Designing a minibinder against a Streptomyces STAS domain-containing protein

Target sequence: MSLPNHPVDTDADAGPIVIPLAEIVDLANAERVHDDLRRLLRSAGTRVAIVDLRTPCLTAAAVGVLEQTQALADRLGVRLLVVAPHRLTRHVLRVTAADVYLAVHPDLLSALREAAAD

Starting binder sequence: SKEKILKRLKKELKALKKFLPKIPEKFKNDDDVEFYAKSFASSGGFLSPKQFKRLFKRYKKKIDDDDDDKDIVRKILIEQIEAITLLINYLES

Predicted structure:
């Protein structure tokens, strides 16, 4: 007998986590980068996670990592937002059709506004 | 490293150019598209089978153009060639 009758306030006040991704992701590091993102999502205690893509060079392997991370975020009940400030990065997301699956923002402020609209 | 990423992108570009003249005239069903997407990926193509199928479905929904399946696949491959060329140019700059 330990369950409260009312929902207690959770740590839902934790702001969005911003995860900078500055390295170029390729097949050689894709598994490690995915593992790092998985650990951050599982440990953060947040409702919203923002992956901030800081390199213009986004390979198809990197898109695959982002899509796997989205699938994990869905399982955890975490909203995943992707910031892609470089036109080349957004172009790769478009030509891989990842922009249908991922919530892509052109800048961090735009993503923070979506996170706050909750 | 940058050098390994460039080597892989150039290999992928070469594979795309080799694959471009080998597009089947027709795909009979979804299984044919799946088989082609897997063959493309295993030949060193830029896109995973999942990414390829998603693009194919996106372009297939734009039926107003009445594009046949070969033309859709050709468009996908040309877009990949352009994207990889831009990535290579960035890394070499």

All structures and binding effects described here are predicted by computation, and none has been measured.

1. Problem: What does L55->A/L87->Q do to the starting binder? Solution: Computed binding goes down. In binder helix 3, L55 lies against target V95, T96 and A97, whereas alanine only grazes A97. In helix 4, Q87 hydrogen-bonds to the target's L58 backbone but gives up leucine's contacts with C57 and V92. The new bond may not repay the lost packing, and the starting sequence remains the working design.

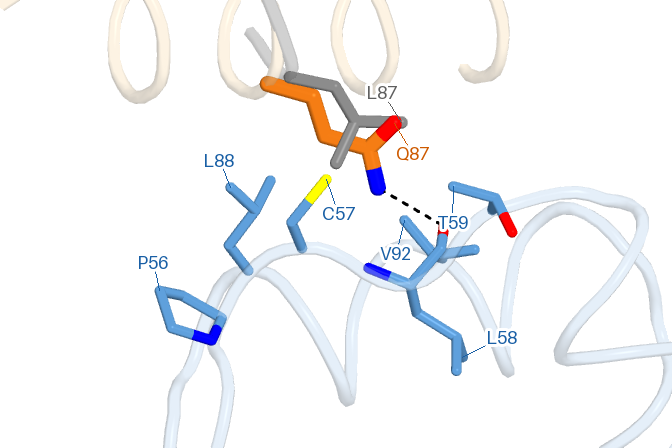
Binder L87->Q, with the old side chain gray, the new one orange, and target residues including C57, L58 and V92 blue. In every panel, a dashed line is a polar contact in that particular model; a bond that most other predictions lack is treated as absent in the text.

2. Problem: How does the binder fare with L47->Q/R54->I/L91->Y? Solution: The set is predicted to be very damaging and is dropped. Originally, loop residue L47 touches target T96, R54 in helix 3 forms a salt bridge with target E67, and L91 in helix 4 meets target C57. Isoleucine cannot keep that charge pair, but the variant has no reliable modelled placement, so the cause stays open.

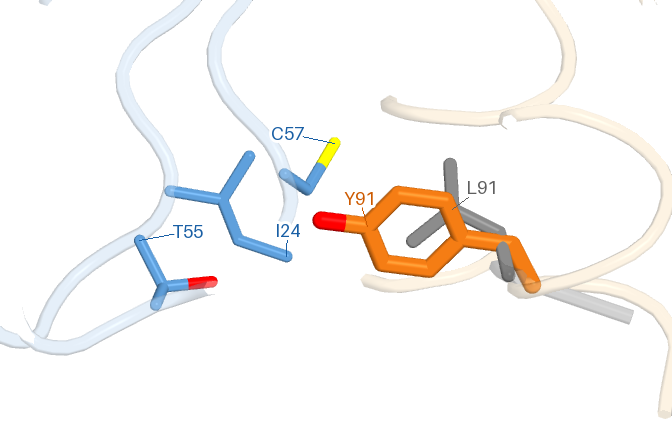
Binder L91->Y, overlaid on the earlier design's pose, near target I24, T55 and C57.

3. Problem: What follows from L9->F/K62->E/L86->E? Solution: Computed binding goes up, and all three substitutions enter the working design. In helix 1, F9 reaches target C57 and T59, where leucine had no lasting contact. In helix 4, E86 keeps leucine's contact with target L88 and adds a salt bridge to R87. Position 62 in helix 3 has no stable partner before or after. The larger ring and the new charge pair are plausible contributors, though neither is tested alone.

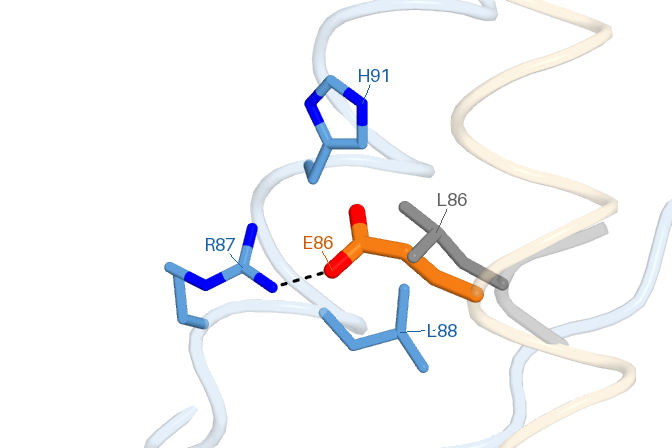
Binder L86->E beside target R87, L88 and H91.

4. Problem: What is the effect of R58->F/Q80->H/L91->N? Solution: The calculation strongly disfavors it, and no trustworthy complex emerges. In the unchanged working design, R58 in helix 3 pairs with target D99 and hydrogen-bonds to the R94 backbone, Q80 in helix 4 bonds to the target's V95 backbone, and L91 covers target C57. Phenylalanine can make neither of arginine's polar links, which may explain part of the loss.

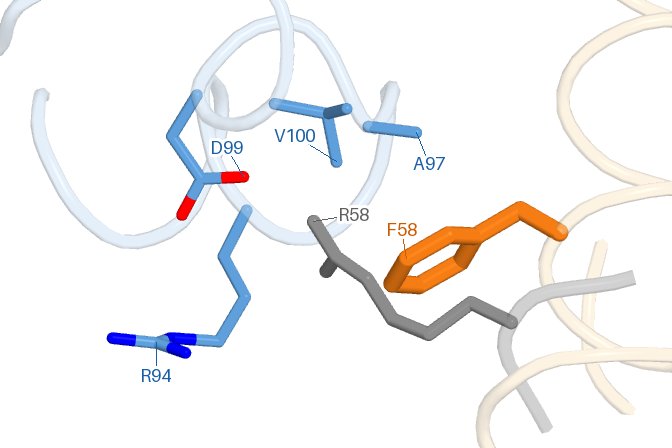
Binder R58->F with target R94, A97, D99 and V100.

5. Problem: How does Q51->A/L87->N compare with the working design? Solution: It is predicted to be tolerated, with essentially no change, and is not adopted. Q51 in helix 3 rests against target T96, which alanine only brushes. N87 keeps target L88 but loses C57 and V92. The contacts do not explain why this thinner packing costs so little.

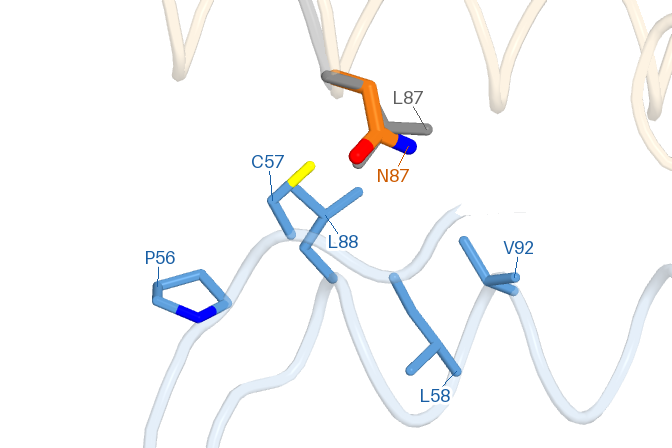
Binder L87->N near target C57, L88 and V92.

6. Problem: What happens with L55->V/E79->D/Q80->Y? Solution: Computed binding falls sharply, so the set is discarded. Binder V55 touches target T96 in place of V95 and A97. In helix 4, the shorter D79 only skims target H91 and V95, and Y80 loses the V95 backbone bond without finding another partner. All three loosen their hold on V95, a plausible shared cause.

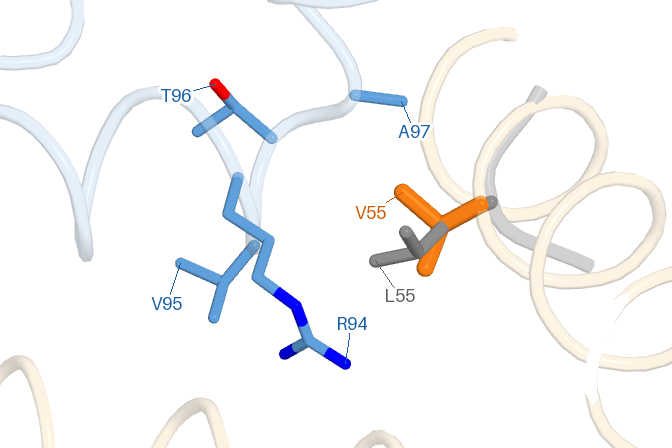
Binder L55->V opposite target V95, T96 and A97.

7. Problem: What comes of R58->H/E79->H? Solution: The predicted effect is negative, and neither is kept. Binder H58 lies against target A97 and V100 but loses the D99 salt bridge and the R94 backbone bond. H79 touches target V95, as glutamate does. The likelier cost is at 58, where histidine lacks arginine's reach and dependable positive charge.

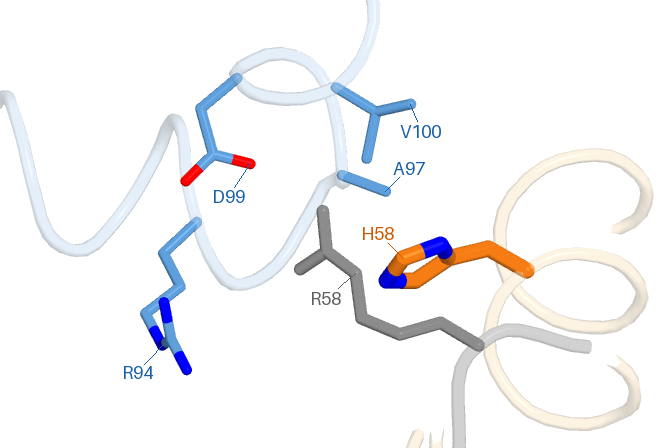
Binder R58->H among target R94, A97, D99 and V100.

8. Problem: How does the calculation treat L55->G/L87->W? Solution: The pair is expected to hurt badly and is set aside. Binder W87 hydrogen-bonds to the target's P56 backbone and spreads across P56, C57, L58, L88 and V92. G55 retains only faint contact with target V95 through A97, and binder L47 slips off T96. Glycine may weaken helix 3, or the bulky ring may shift the fit. Broader contact at one position does not ensure a better prediction.

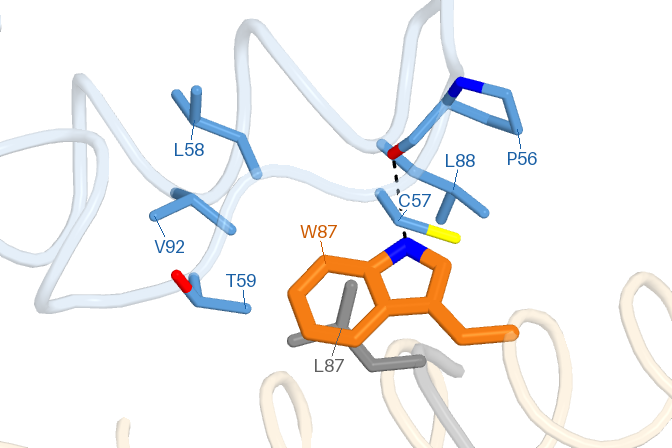
Binder L87->W with target P56, C57, L58, L88 and V92.

9. Problem: What does A83->W/E86->H do in helix 4? Solution: Computed binding drops steeply, leaving the bound arrangement uncertain, and the pair is rejected. Binder A83 sits just within reach of target L88, H91 and V95, where tryptophan may not fit. Histidine at 86 also removes the negative charge that pairs with target R87. Either could be responsible.

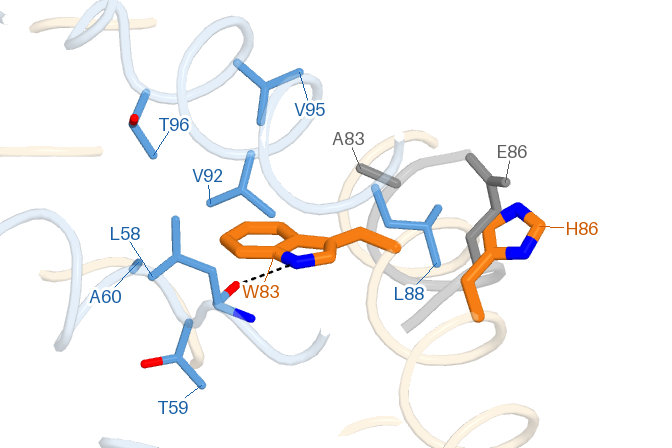
Binder A83->W/E86->H with target residues including L88, V92 and V95.

10. Problem: What is the result of Q80->R/L91->M? Solution: It is strongly disfavored by the calculation, and the working design stands. Binder R80 loses the bond to the target's V95 backbone and only grazes V92, V95 and T96, while M91 preserves the contact with target C57. Binder F46 also leaves target A60, and E79 leaves V95. A long, charged side chain may sit poorly on this largely nonpolar patch.

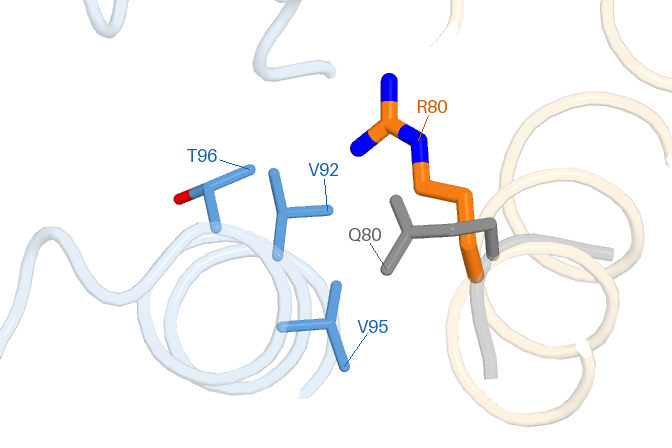
Binder Q80->R facing target V92, V95 and T96.

11. Problem: How does I5->L/Q51->Y/Q80->N turn out? Solution: The combination is expected to hurt and is not retained. In helix 1, L5 touches target T59 instead of I24 and D26. Binder Y51 adds target V63 to its T96 contact, but N80 loses the V95 backbone bond. Asparagine offers the same amide as glutamine on a shorter arm, so reach may matter at 80.

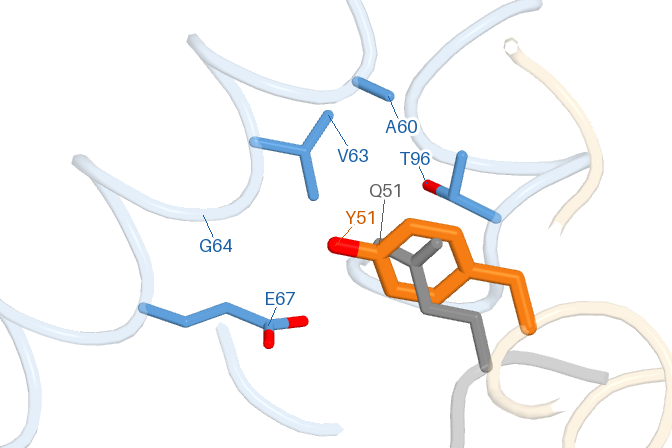
Binder Q51->Y near target V63 and T96.

12. Problem: What about I5->Y/L47->Y/E86->M? Solution: The predicted effect is strongly negative, and the set is left behind. Tyrosines replace the smaller side chains that meet target I24 and D26 (binder I5) and T96 (binder L47), and methionine cannot form a salt bridge with target R87. Crowding and lost charge are both possible, but the variant's position is too uncertain to tell.

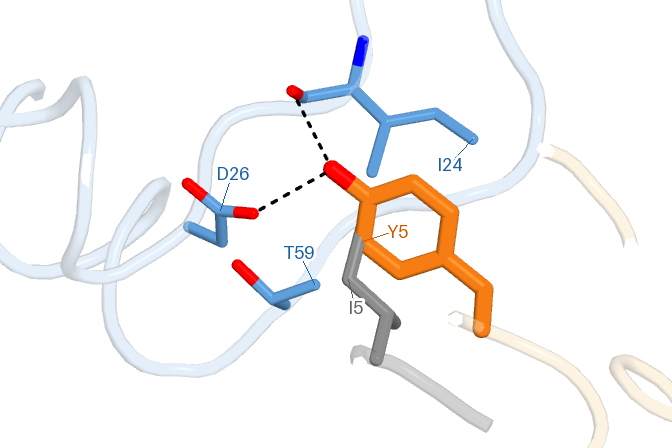
Binder I5->Y with target I24, D26 and T59.

13. Problem: What changes with S1->K/E86->D? Solution: Computed binding goes down substantially, and both are discarded. At the binder's N-terminus, K1 hydrogen-bonds to the target's I24 backbone, where serine only skims D26. Binder D86 still touches target L88 but loses the R87 salt bridge, and neighbors L87 and Y90 lose target V92 and C57, respectively. Aspartate has the same charge as glutamate, so the longer side chain seems to matter.

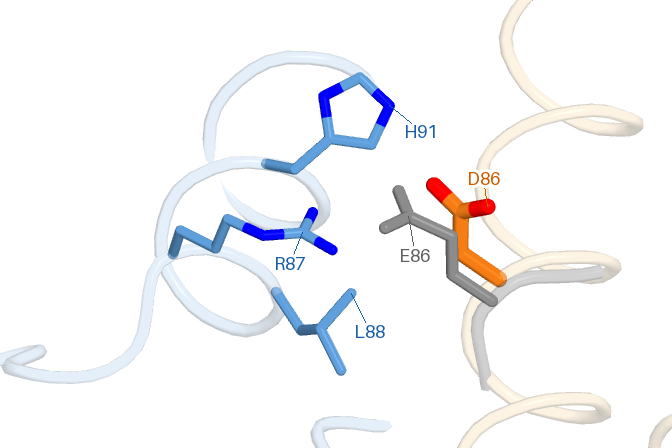
Binder E86->D beside target R87, L88 and H91.

14. Problem: What does L55->A/L87->Q do in the current working design? Solution: The pair is predicted to be advantageous and is carried forward. Binder Q87 hydrogen-bonds to the target backbone at P56 and L58 while keeping C57 and V92. A55 has only slight contact with target V95 and A97, but binder Q80 now lies against V95, and A83 against H91 and V95. The same pair lowers computed binding in step 1, so its value depends on the substitutions from step 3, which perhaps let helix 4 settle differently.

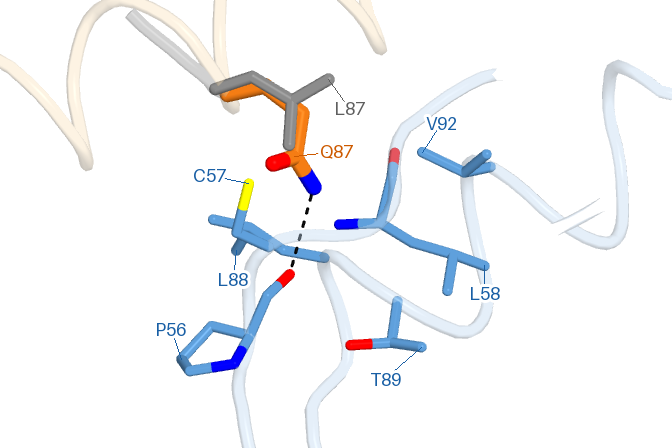
Binder L87->Q with target P56, C57, L58 and V92.

15. Problem: How does R54->Y/E79->Q perform? Solution: The calculation disfavors it, and it is not adopted. Binder Y54 meets target Y101 but surrenders arginine's E67 salt bridge and its contacts with A97 and V100. Binder Q79 moves onto target V95 as Q80 moves off. Binder K50 picks up a salt bridge to E67, which apparently does not make up for the losses.

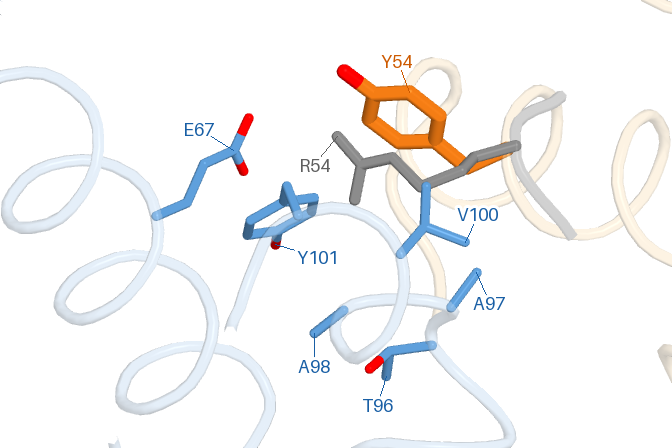
Binder R54->Y near target E67, A97, V100 and Y101.

16. Problem: What is the outcome of E12->D/Q87->L/L91->I? Solution: Computed binding declines, so none is kept. Restoring binder L87 gives contact with target C57 and L88 but removes the backbone bonds to P56 and L58. I91 still meets target C57, and D12 in helix 1 loses a marginal contact with target A60. Binder F46 also leaves target V92 and T96. The result is consistent with glutamine's bonds being useful here, without isolating them.

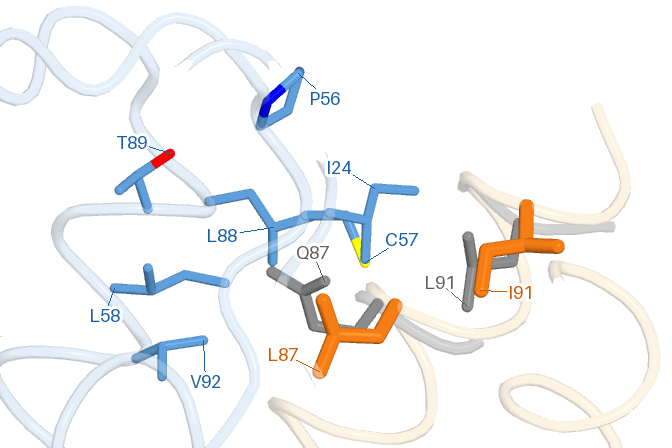
Binder Q87->L/L91->I around target P56, C57, L58 and L88.

17. Problem: What does R8->Q/F46->Y bring? Solution: It is predicted to be damaging, and the working design is unchanged. In helix 1, Q8 loses arginine's salt bridge with target D26 and its contact with L27. In the binder loop, Y46 keeps target A60 and T96 but loses T59 and V92. Both the missing charge and a hydroxyl added near nonpolar surface could contribute.

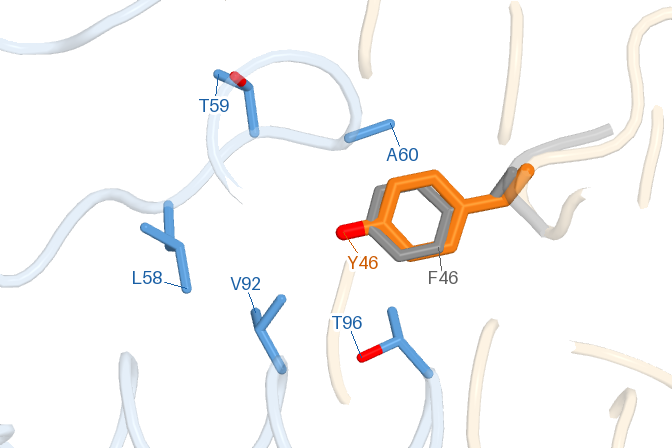
Binder F46->Y with target T59, A60, V92 and T96.

The best design overall comes from step 14 and carries L9->F/L55->A/K62->E/L86->E/L87->Q. Its computed binding is far better than the starting binder's, and its interface is modelled with confidence.

Final binder sequence: SKEKILKRFKKELKALKKFLPKIPEKFKNDDDVEFYAKSFASSGGFLSPKQFKRAFKRYKKEIDDDDDDKDIVRKILIEQIEAITEQINYLES

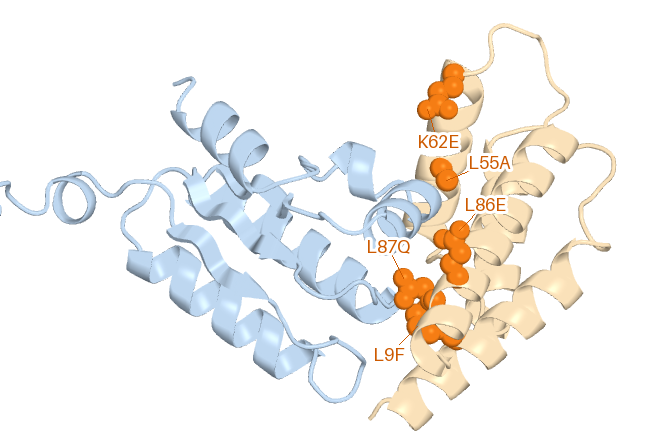
The final complex, with the target pale blue, the binder pale orange, and side chains that differ from the start as orange spheres.

What does this target want from a binder? Because substitutions are tested in groups, the preferences at single positions are inferences. The predictions favor nonpolar cover on the target's P56 to A60 stretch and around L88, V92, V95 and T96, supplied by binder F9, F46, L47, Y90 and L91, with I5 against target I24. They also favor long, charged side chains around this surface: binder R8 with target D26, R54 with E67, R58 with D99, and E86 with R87. In the final model, binder E62 pairs with target R94 as well.

In helix 4, the calculation favors glutamine at 80 and a small A83, both against target V95. Q87 can bond to the target's loop backbone, and it is favored together with A55 once F9, E62 and E86 are present. The predictions argue against removing or shortening the charged side chains at binder positions 8, 54, 58 and 86, replacing Q80 or L91, putting tryptophan at 83 or 87, and using glycine at 55.